Client: The target is a bacterial 8-oxo-dGTP diphosphatase: MPQNLKSILVAAAIIQKDNKIFIARRSPHKHLGGLWEFPGGKIEEGETDEECLYRELQEELGITINVKEFFMNNIHNYGNITINLKAYFCEIKSGEITLSDHDQYLWVLKNELDNYEFAPADLPFIKVMNAN

The starting minibinder is: SEEEKEEIERFFSRIVELLERHKDLEAYRRAERMLKKFLEKYGNRDAALAAEDVLEIVERRIEEAEARQ

In silico complex, binder last:
Amino acid sequence: MPQNLKSILVAAAIIQKDNKIFIARRSPHKHLGGLWEFPGGKIEEGETDEECLYRELQEELGITINVKEFFMNNIHNYGNITINLKAYFCEIKSGEITLSDHDQYLWVLKNELDNYEFAPADLPFIKVMNAN
Amino acid sequence: SEEEKEEIERFFSRIVELLERHKDLEAYRRAERMLKKFLEKYGNRDAALAAEDVLEIVERRIEEAEARQ
Repeated sequence: MPQNLKSILVAAAIIQKDNKIFIARRSPHKHLGGLWEFPGGKIEEGETDEECLYRELQEELGITINVKEFFMNNIHNYGNITINLKAYFCEIKSGEITLSDHDQYLWVLKNELDNYEFAPADLPFIKVMNAN
Repeated sequence: SEEEKEEIERFFSRIVELLERHKDLEAYRRAERMLKKFLEKYGNRDAALAAEDVLEIVERRIEEAEARQ
């Protein structure tokens, strides 16, 4: 199936371990470099959201994850194009984190998330998590 | 700003229109150039992530079109 330019689906993993949340910093050489984010990527044709996250986290972090549950999405419209970023709570099944696309990572408490400068697309997830 | 938001929206509308009207390598290469220039200007904006996603799609289409030639 061809990618639909009018509606692009992206998945993000909110990885939880011992009451902490994994965050990763975009490489300084990338657009929005130096900003923190929840790792993930574009959902490819024929993939489920879970398959996408499994593939992306192996590629980016060298780990295998379990996708636990859908959290929420953040939908942005830019003229005739829509980006639908879907966030899932995840946990690590196996492996040790090895960065390939990010330059740094941290495990932080939920109430510490506001101490970090995030890519704008992830801000709604943090706002909702901290409202509860 | 509102003016910047409108410019960004016009950009993405132009990209979609170009790629919907033309299904050939020349159009894909043009879209690629437009997206790269957009990222040079707006690389620090929320919209940069969207442009990266579209660029990835366009680059895949280029690869597919080249394979058919």

Consultant: Every structure and binding outcome here is a computed prediction, with no assay behind it.

Client: The first trial gives the binder arginine in place of Ser13, serine in place of Asp46 and glutamine in place of Ala48. What happens?

Consultant: Predicted binding is far weaker. Originally, Ser13 hydrogen-bonds to the backbone of target Asn80, Asp46 rests against target Pro120, and Ala48 grazes target His31. The variant cannot be placed reliably, so the cause is unclear. The starting design remains the template, the best design so far, on which each trial builds.

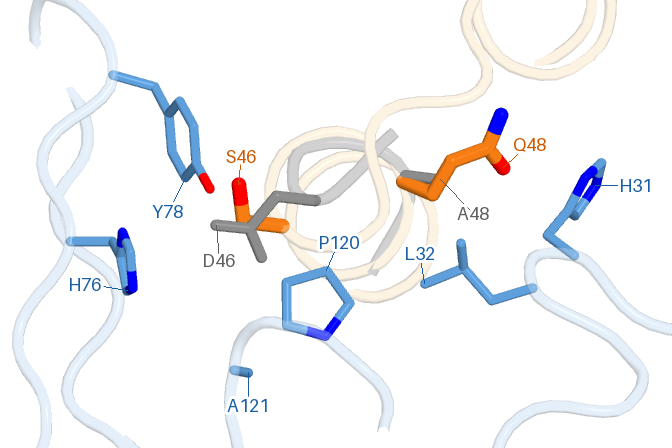
Serine in place of Asp46 and glutamine in place of Ala48, overlaid on the earlier pose near target His31 and Pro120, with old side chains gray, new ones orange and target residues blue. Here and below, any dashes link polar atoms that lie close in one sampled model; some don't hold up in repeat predictions, and the text doesn't count them.

Client: What about leucine in place of Arg45, tryptophan in place of Glu56 and lysine in place of Arg60?

Consultant: Predicted affinity decreases sharply. In the template, Arg45 brushes target Leu32, while Glu56 and Arg60 form salt bridges with target Lys42 and Glu44. Disturbing those charge pairs may be costly, but there is no dependable pose to confirm it.

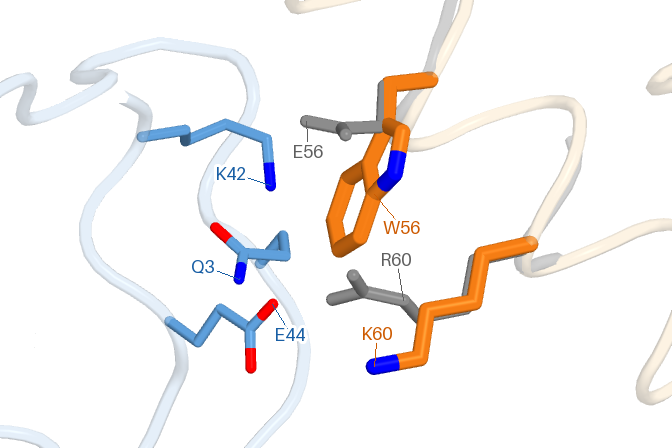
Tryptophan in place of Glu56 and lysine in place of Arg60, overlaid on the earlier pose beside target Lys42 and Glu44.

Client: And leucine in place of Glu9, threonine in place of Val16 and alanine in place of Leu49?

Consultant: Predicted binding is weaker. Glu9 normally lies against target Tyr78 and Gly79, Val16 against target Lys6 and Asn80, and Leu49 against target Leu32. Alanine offers less nonpolar surface than leucine, which may matter, though the new contacts are uncertain.

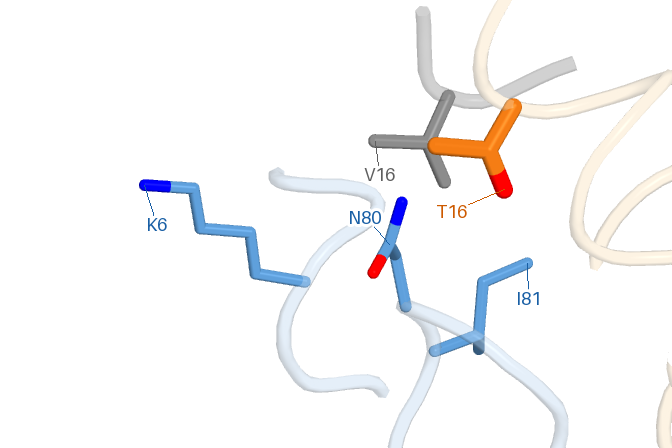
Threonine in place of Val16, near target Lys6, Asn80 and Ile81.

Client: How about threonine in place of Gly43, phenylalanine in place of Leu49 and histidine in place of Ile57?

Consultant: Predicted affinity decreases. The template's loop residue Gly43 shares a backbone hydrogen bond with target Leu32, which Leu49 also touches, and Ile57 meets target Leu5, Ile8 and Lys42. Loop strain or a polar ring among nonpolar neighbors could be responsible, but no trustworthy pose emerges.

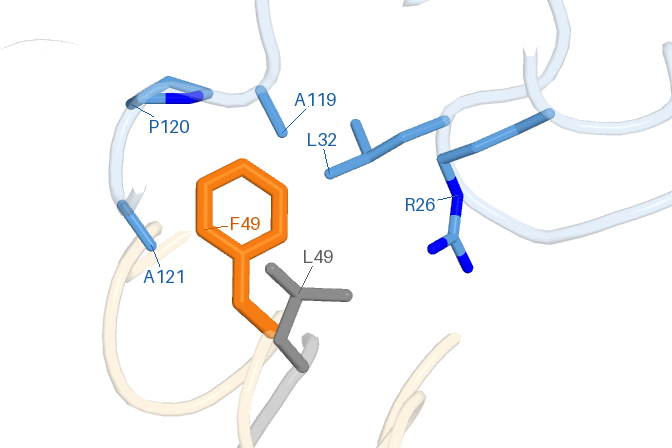
Phenylalanine in place of Leu49, near target Leu32, Pro120 and Ala121.

Client: What does leucine in place of Asp53 do?

Consultant: Predicted binding is stronger. On the binder's third helix, aspartate touches only target Ile8, whereas leucine reaches target Ile8, Val10 and Ile83. This hydrophobic patch probably suits leucine because burying a charge is expensive. Some contacts elsewhere disappear, including binder Ser13's hydrogen bond, yet this becomes the template.

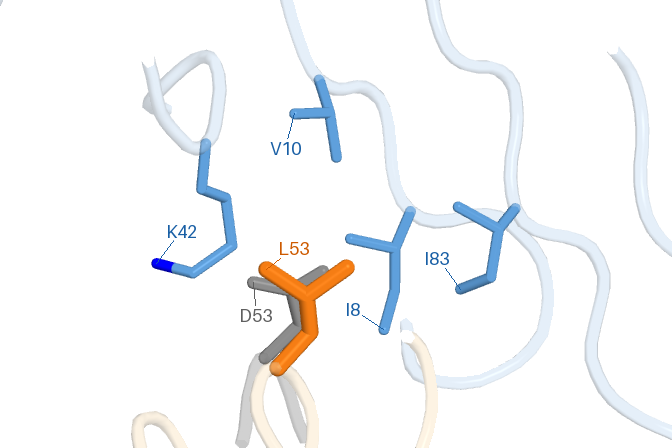
Leucine in place of Asp53, with target Ile8, Val10 and Ile83.

Client: And aspartate in place of Glu9?

Consultant: Predicted affinity is about the same. The shorter side chain, on the first helix, gives up packing against target Tyr78 and gains a hydrogen bond to the backbone of target Gly79, apparently an even trade. The template keeps glutamate.

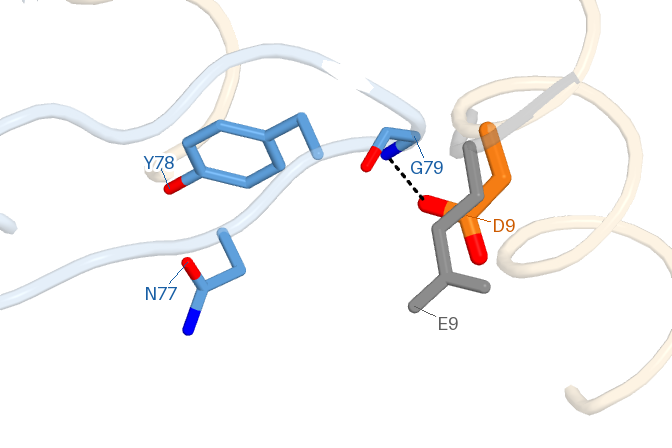
Aspartate in place of Glu9, beside target Tyr78 and Gly79.

Client: What comes of serine in place of Ala50?

Consultant: It weakens predicted binding. Serine keeps alanine's contacts with target Tyr78 and Ile83 and adds a hydrogen bond to that tyrosine, but the backbone of binder Asp46 loses its own bond to it. The new bond may not repay the cost of burying a hydroxyl.

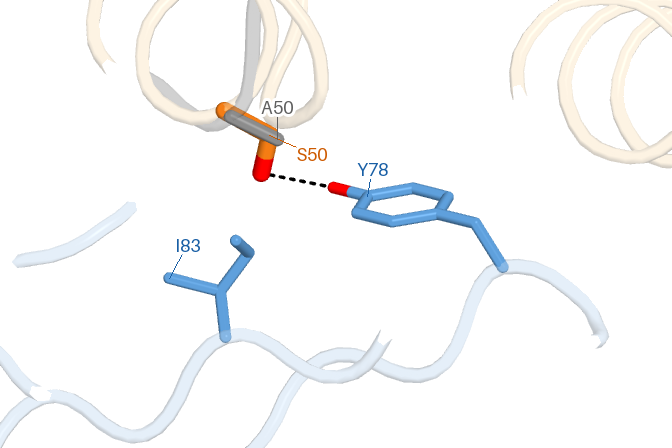
Serine in place of Ala50, with target Tyr78 and Ile83.

Client: Suppose we have isoleucine in place of Phe12, serine in place of Val16 and histidine in place of Arg61?

Consultant: Predicted binding is much weaker. Positions 12 and 16 still touch target Ile81 but lose target Tyr78 and Asn80, respectively. His61 gains a backbone hydrogen bond with target Met1. Thinner packing along the first helix plausibly outweighs that, though no mutation is isolated.

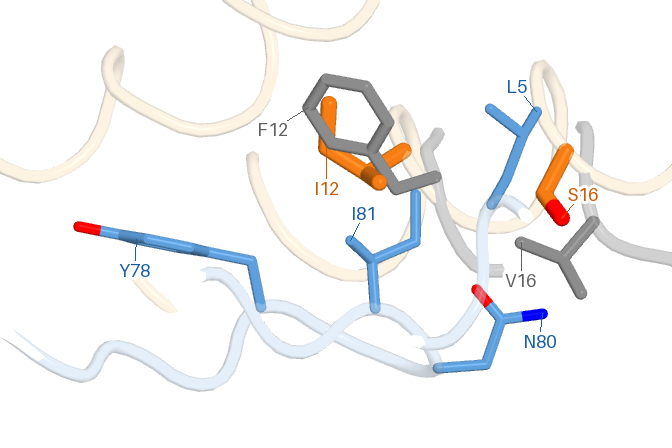
Isoleucine in place of Phe12 and serine in place of Val16, near target Tyr78, Asn80 and Ile81.

Client: What about tryptophan in place of Leu49?

Consultant: Predicted affinity increases. Leucine in this template contacts target Ala121, while tryptophan spans target His76, Ile83 and Leu85 as well. Its broad ring seems to fill this largely nonpolar surface better, even though neighboring binder residues lose some packing. Trp49 is carried forward.

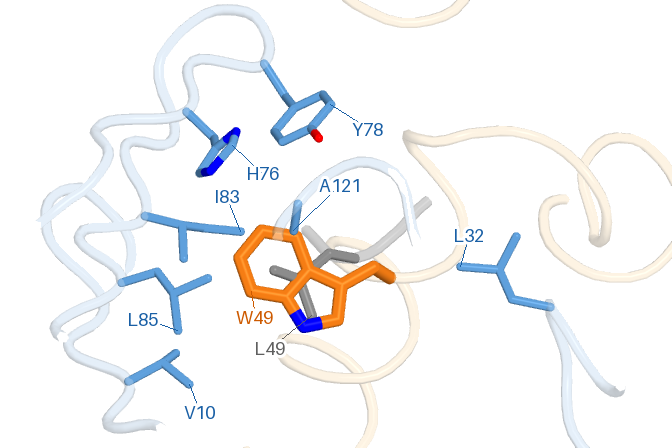
Tryptophan in place of Leu49, among target His76, Ile83, Leu85 and Ala121.

Client: And glutamine in place of Glu32, proline in place of Arg45 and tyrosine in place of Arg61?

Consultant: Predicted binding is essentially unchanged. Binder position 32 has no lasting contact either way. Pro45 meets target Pro120, and Tyr61 keeps arginine's hydrogen bond to the backbone of target Gln3 while adding target Met1 and Pro2. The extra contacts bring no evident benefit, and the template stays.

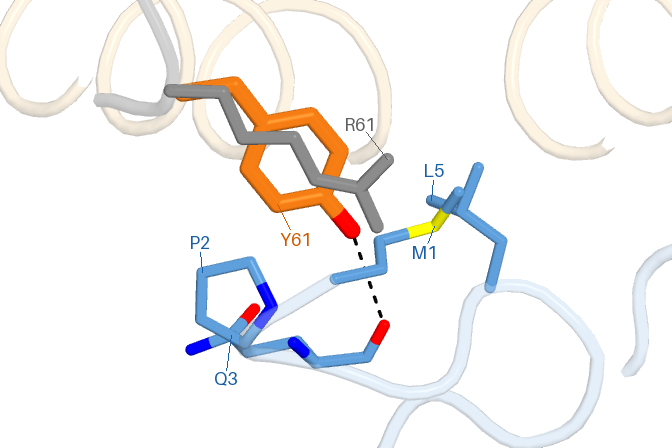
Tyrosine in place of Arg61, near target Met1, Pro2 and Gln3.

Client: How do asparagine in place of Phe12, leucine in place of Ala50 and glycine in place of Arg60 fare?

Consultant: Predicted affinity decreases greatly, and the binder's placement becomes uncertain. The ring that lay against target Tyr78 and Ile81 is gone, as is the charge paired with target Glu44, and leucine may crowd target Tyr78. Any of these could contribute.

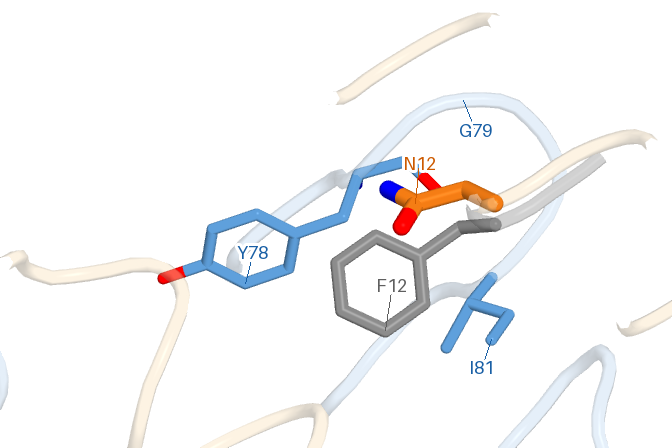
Asparagine in place of Phe12, overlaid on the earlier pose near target Tyr78 and Ile81.

Client: What of arginine in place of Glu9, leucine in place of Phe12 and tyrosine in place of Arg61?

Consultant: The result is far weaker predicted binding. Arg9 retains the contacts with target Tyr78 and Gly79, but Leu12 loses target Ile81, and Tyr61 finds no stable partner. Every trial replacing Phe12 has fared badly, suggesting that its ring matters, although other mutations always accompany it.

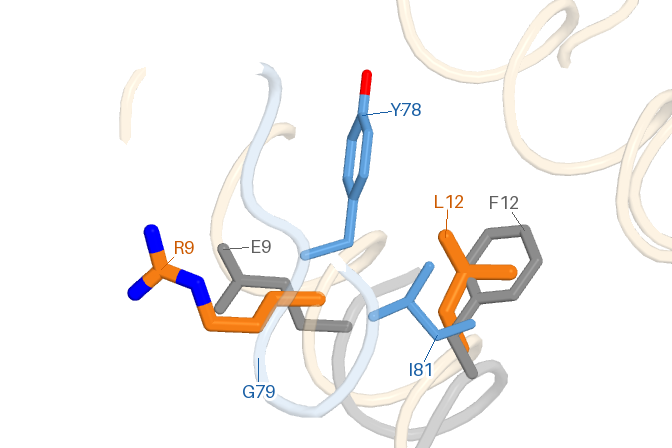
Leucine in place of Phe12 and arginine in place of Glu9, with target Tyr78, Gly79 and Ile81.

Client: And aspartate in place of Glu9, aspartate in place of Ser13 and lysine in place of Arg29?

Consultant: Together they strengthen predicted binding. Where Ser13 only skims the target's loop, Asp13 hydrogen-bonds to both the backbone and side chain of target Asn80. Asp9 again bonds to target Gly79, and position 29 makes no persistent contact. Since Asp9 alone made little difference earlier, Asp13 is the likeliest contributor. All three enter the template.

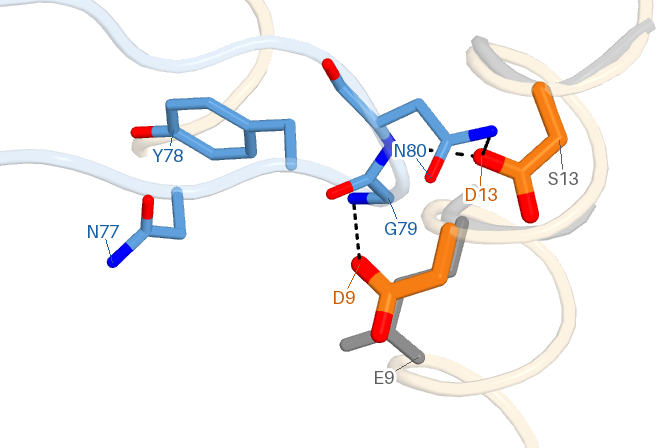
Aspartate in place of both Glu9 and Ser13, beside target Gly79 and Asn80.

Client: What happens with proline in place of Arg45, valine in place of Ile57 and tyrosine in place of Arg61?

Consultant: Predicted affinity increases, and all three are kept. Pro45 meets target Pro120, Val57 preserves isoleucine's contacts, and position 61 shifts its hydrogen bond from the backbone of target Gln3 to that of Leu5. Binder Asp46 and Trp49 also gain contacts with target Tyr78. Pro45 and Tyr61 appeared earlier without benefit, so valine may let the helix settle differently, but the template has changed too.

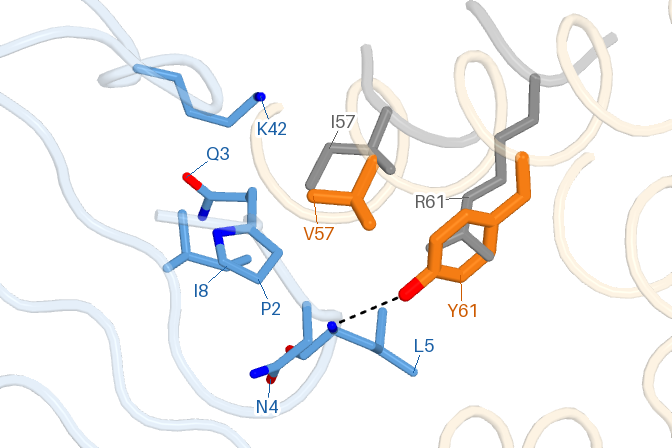
Valine in place of Ile57 and tyrosine in place of Arg61, near target Gln3, Leu5, Ile8 and Lys42.

Client: How about methionine in place of Ala50, glutamine in place of Glu52 and methionine in place of Tyr61?

Consultant: Predicted binding is much weaker. Met50 reaches beyond target Tyr78 to His76, Asn77, Ile81 and Ile83, but Gln52 loses the salt bridge with target Arg26, and Met61 loses the bond to target Leu5. Those losses, or crowding at position 50, may explain it.

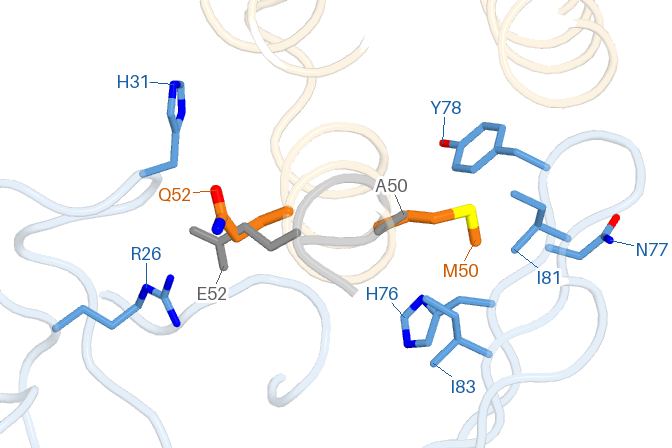
Methionine in place of Ala50 and glutamine in place of Glu52, near target Arg26, His31 and Tyr78.

Client: And aspartate in place of Lys23, proline in place of Glu26 and threonine in place of Tyr42?

Consultant: Predicted binding is stronger, so these join the template. None of the old residues holds a contact with the target, and among the new ones only Asp23, in a loop, touches target Met1. The contacts do little to explain this gain.

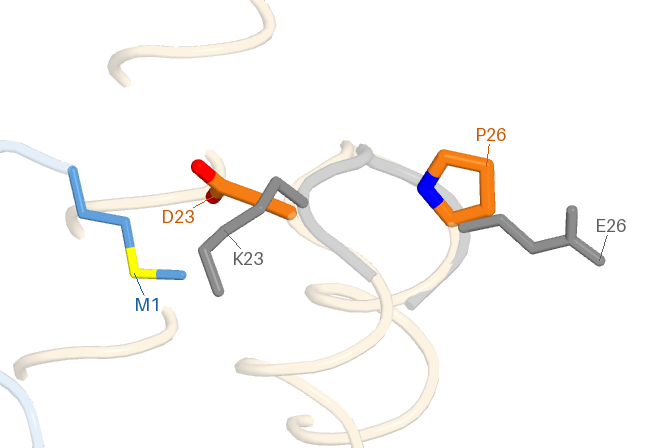
Aspartate in place of Lys23 and proline in place of Glu26, with target Met1.

Client: Which design is best overall?

Consultant: That last one, with far stronger predicted binding than the start and a confidently modelled interface: SEEEKEEIDRFFDRIVELLERHDDLPAYKRAERMLKKFLEKTGNPDAAWAAELVLEVVERYIEEAEARQ

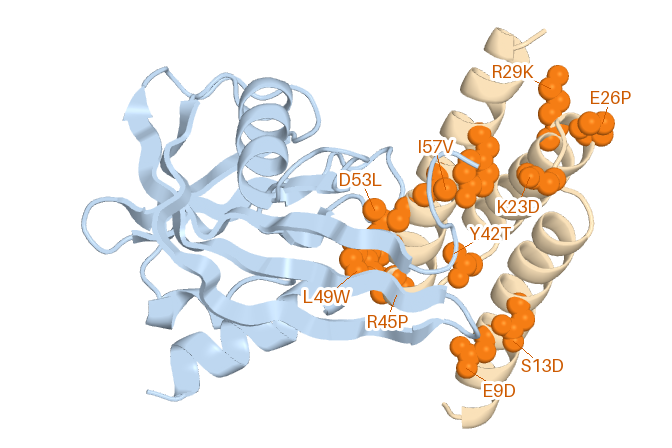
The final complex, with the target pale blue, the binder pale orange and side chains that differ from the start as orange spheres.

Client: What does this target want from a binder?

Consultant: The predictions favor a hydrophobic center on the third helix: leucine at 53 against target Val10 and Ile83, and tryptophan at 49 across target His76, Tyr78, Ile83 and Leu85. Single mutations support both. Nearby, they favor small, nonpolar alanine at 50 and, less directly, an aromatic ring at 12 against target Tyr78 and Ile81, with valines at 16 and 57 extending the packing.

Around that center, the favored design has matched polar partners: Asp9, Asp13 and Asp46 for target Gly79, Asn80 and Tyr78, Glu52 for target Arg26, and Tyr61 for the target's N-terminal backbone. Their individual worth is less certain.

The predictions argue against a charge like aspartate's at 53 and a hydroxyl at 50. More tentatively, they discourage bulk at 50, replacing Phe12, and breaking the salt bridges to target Arg26, Lys42 or Glu44.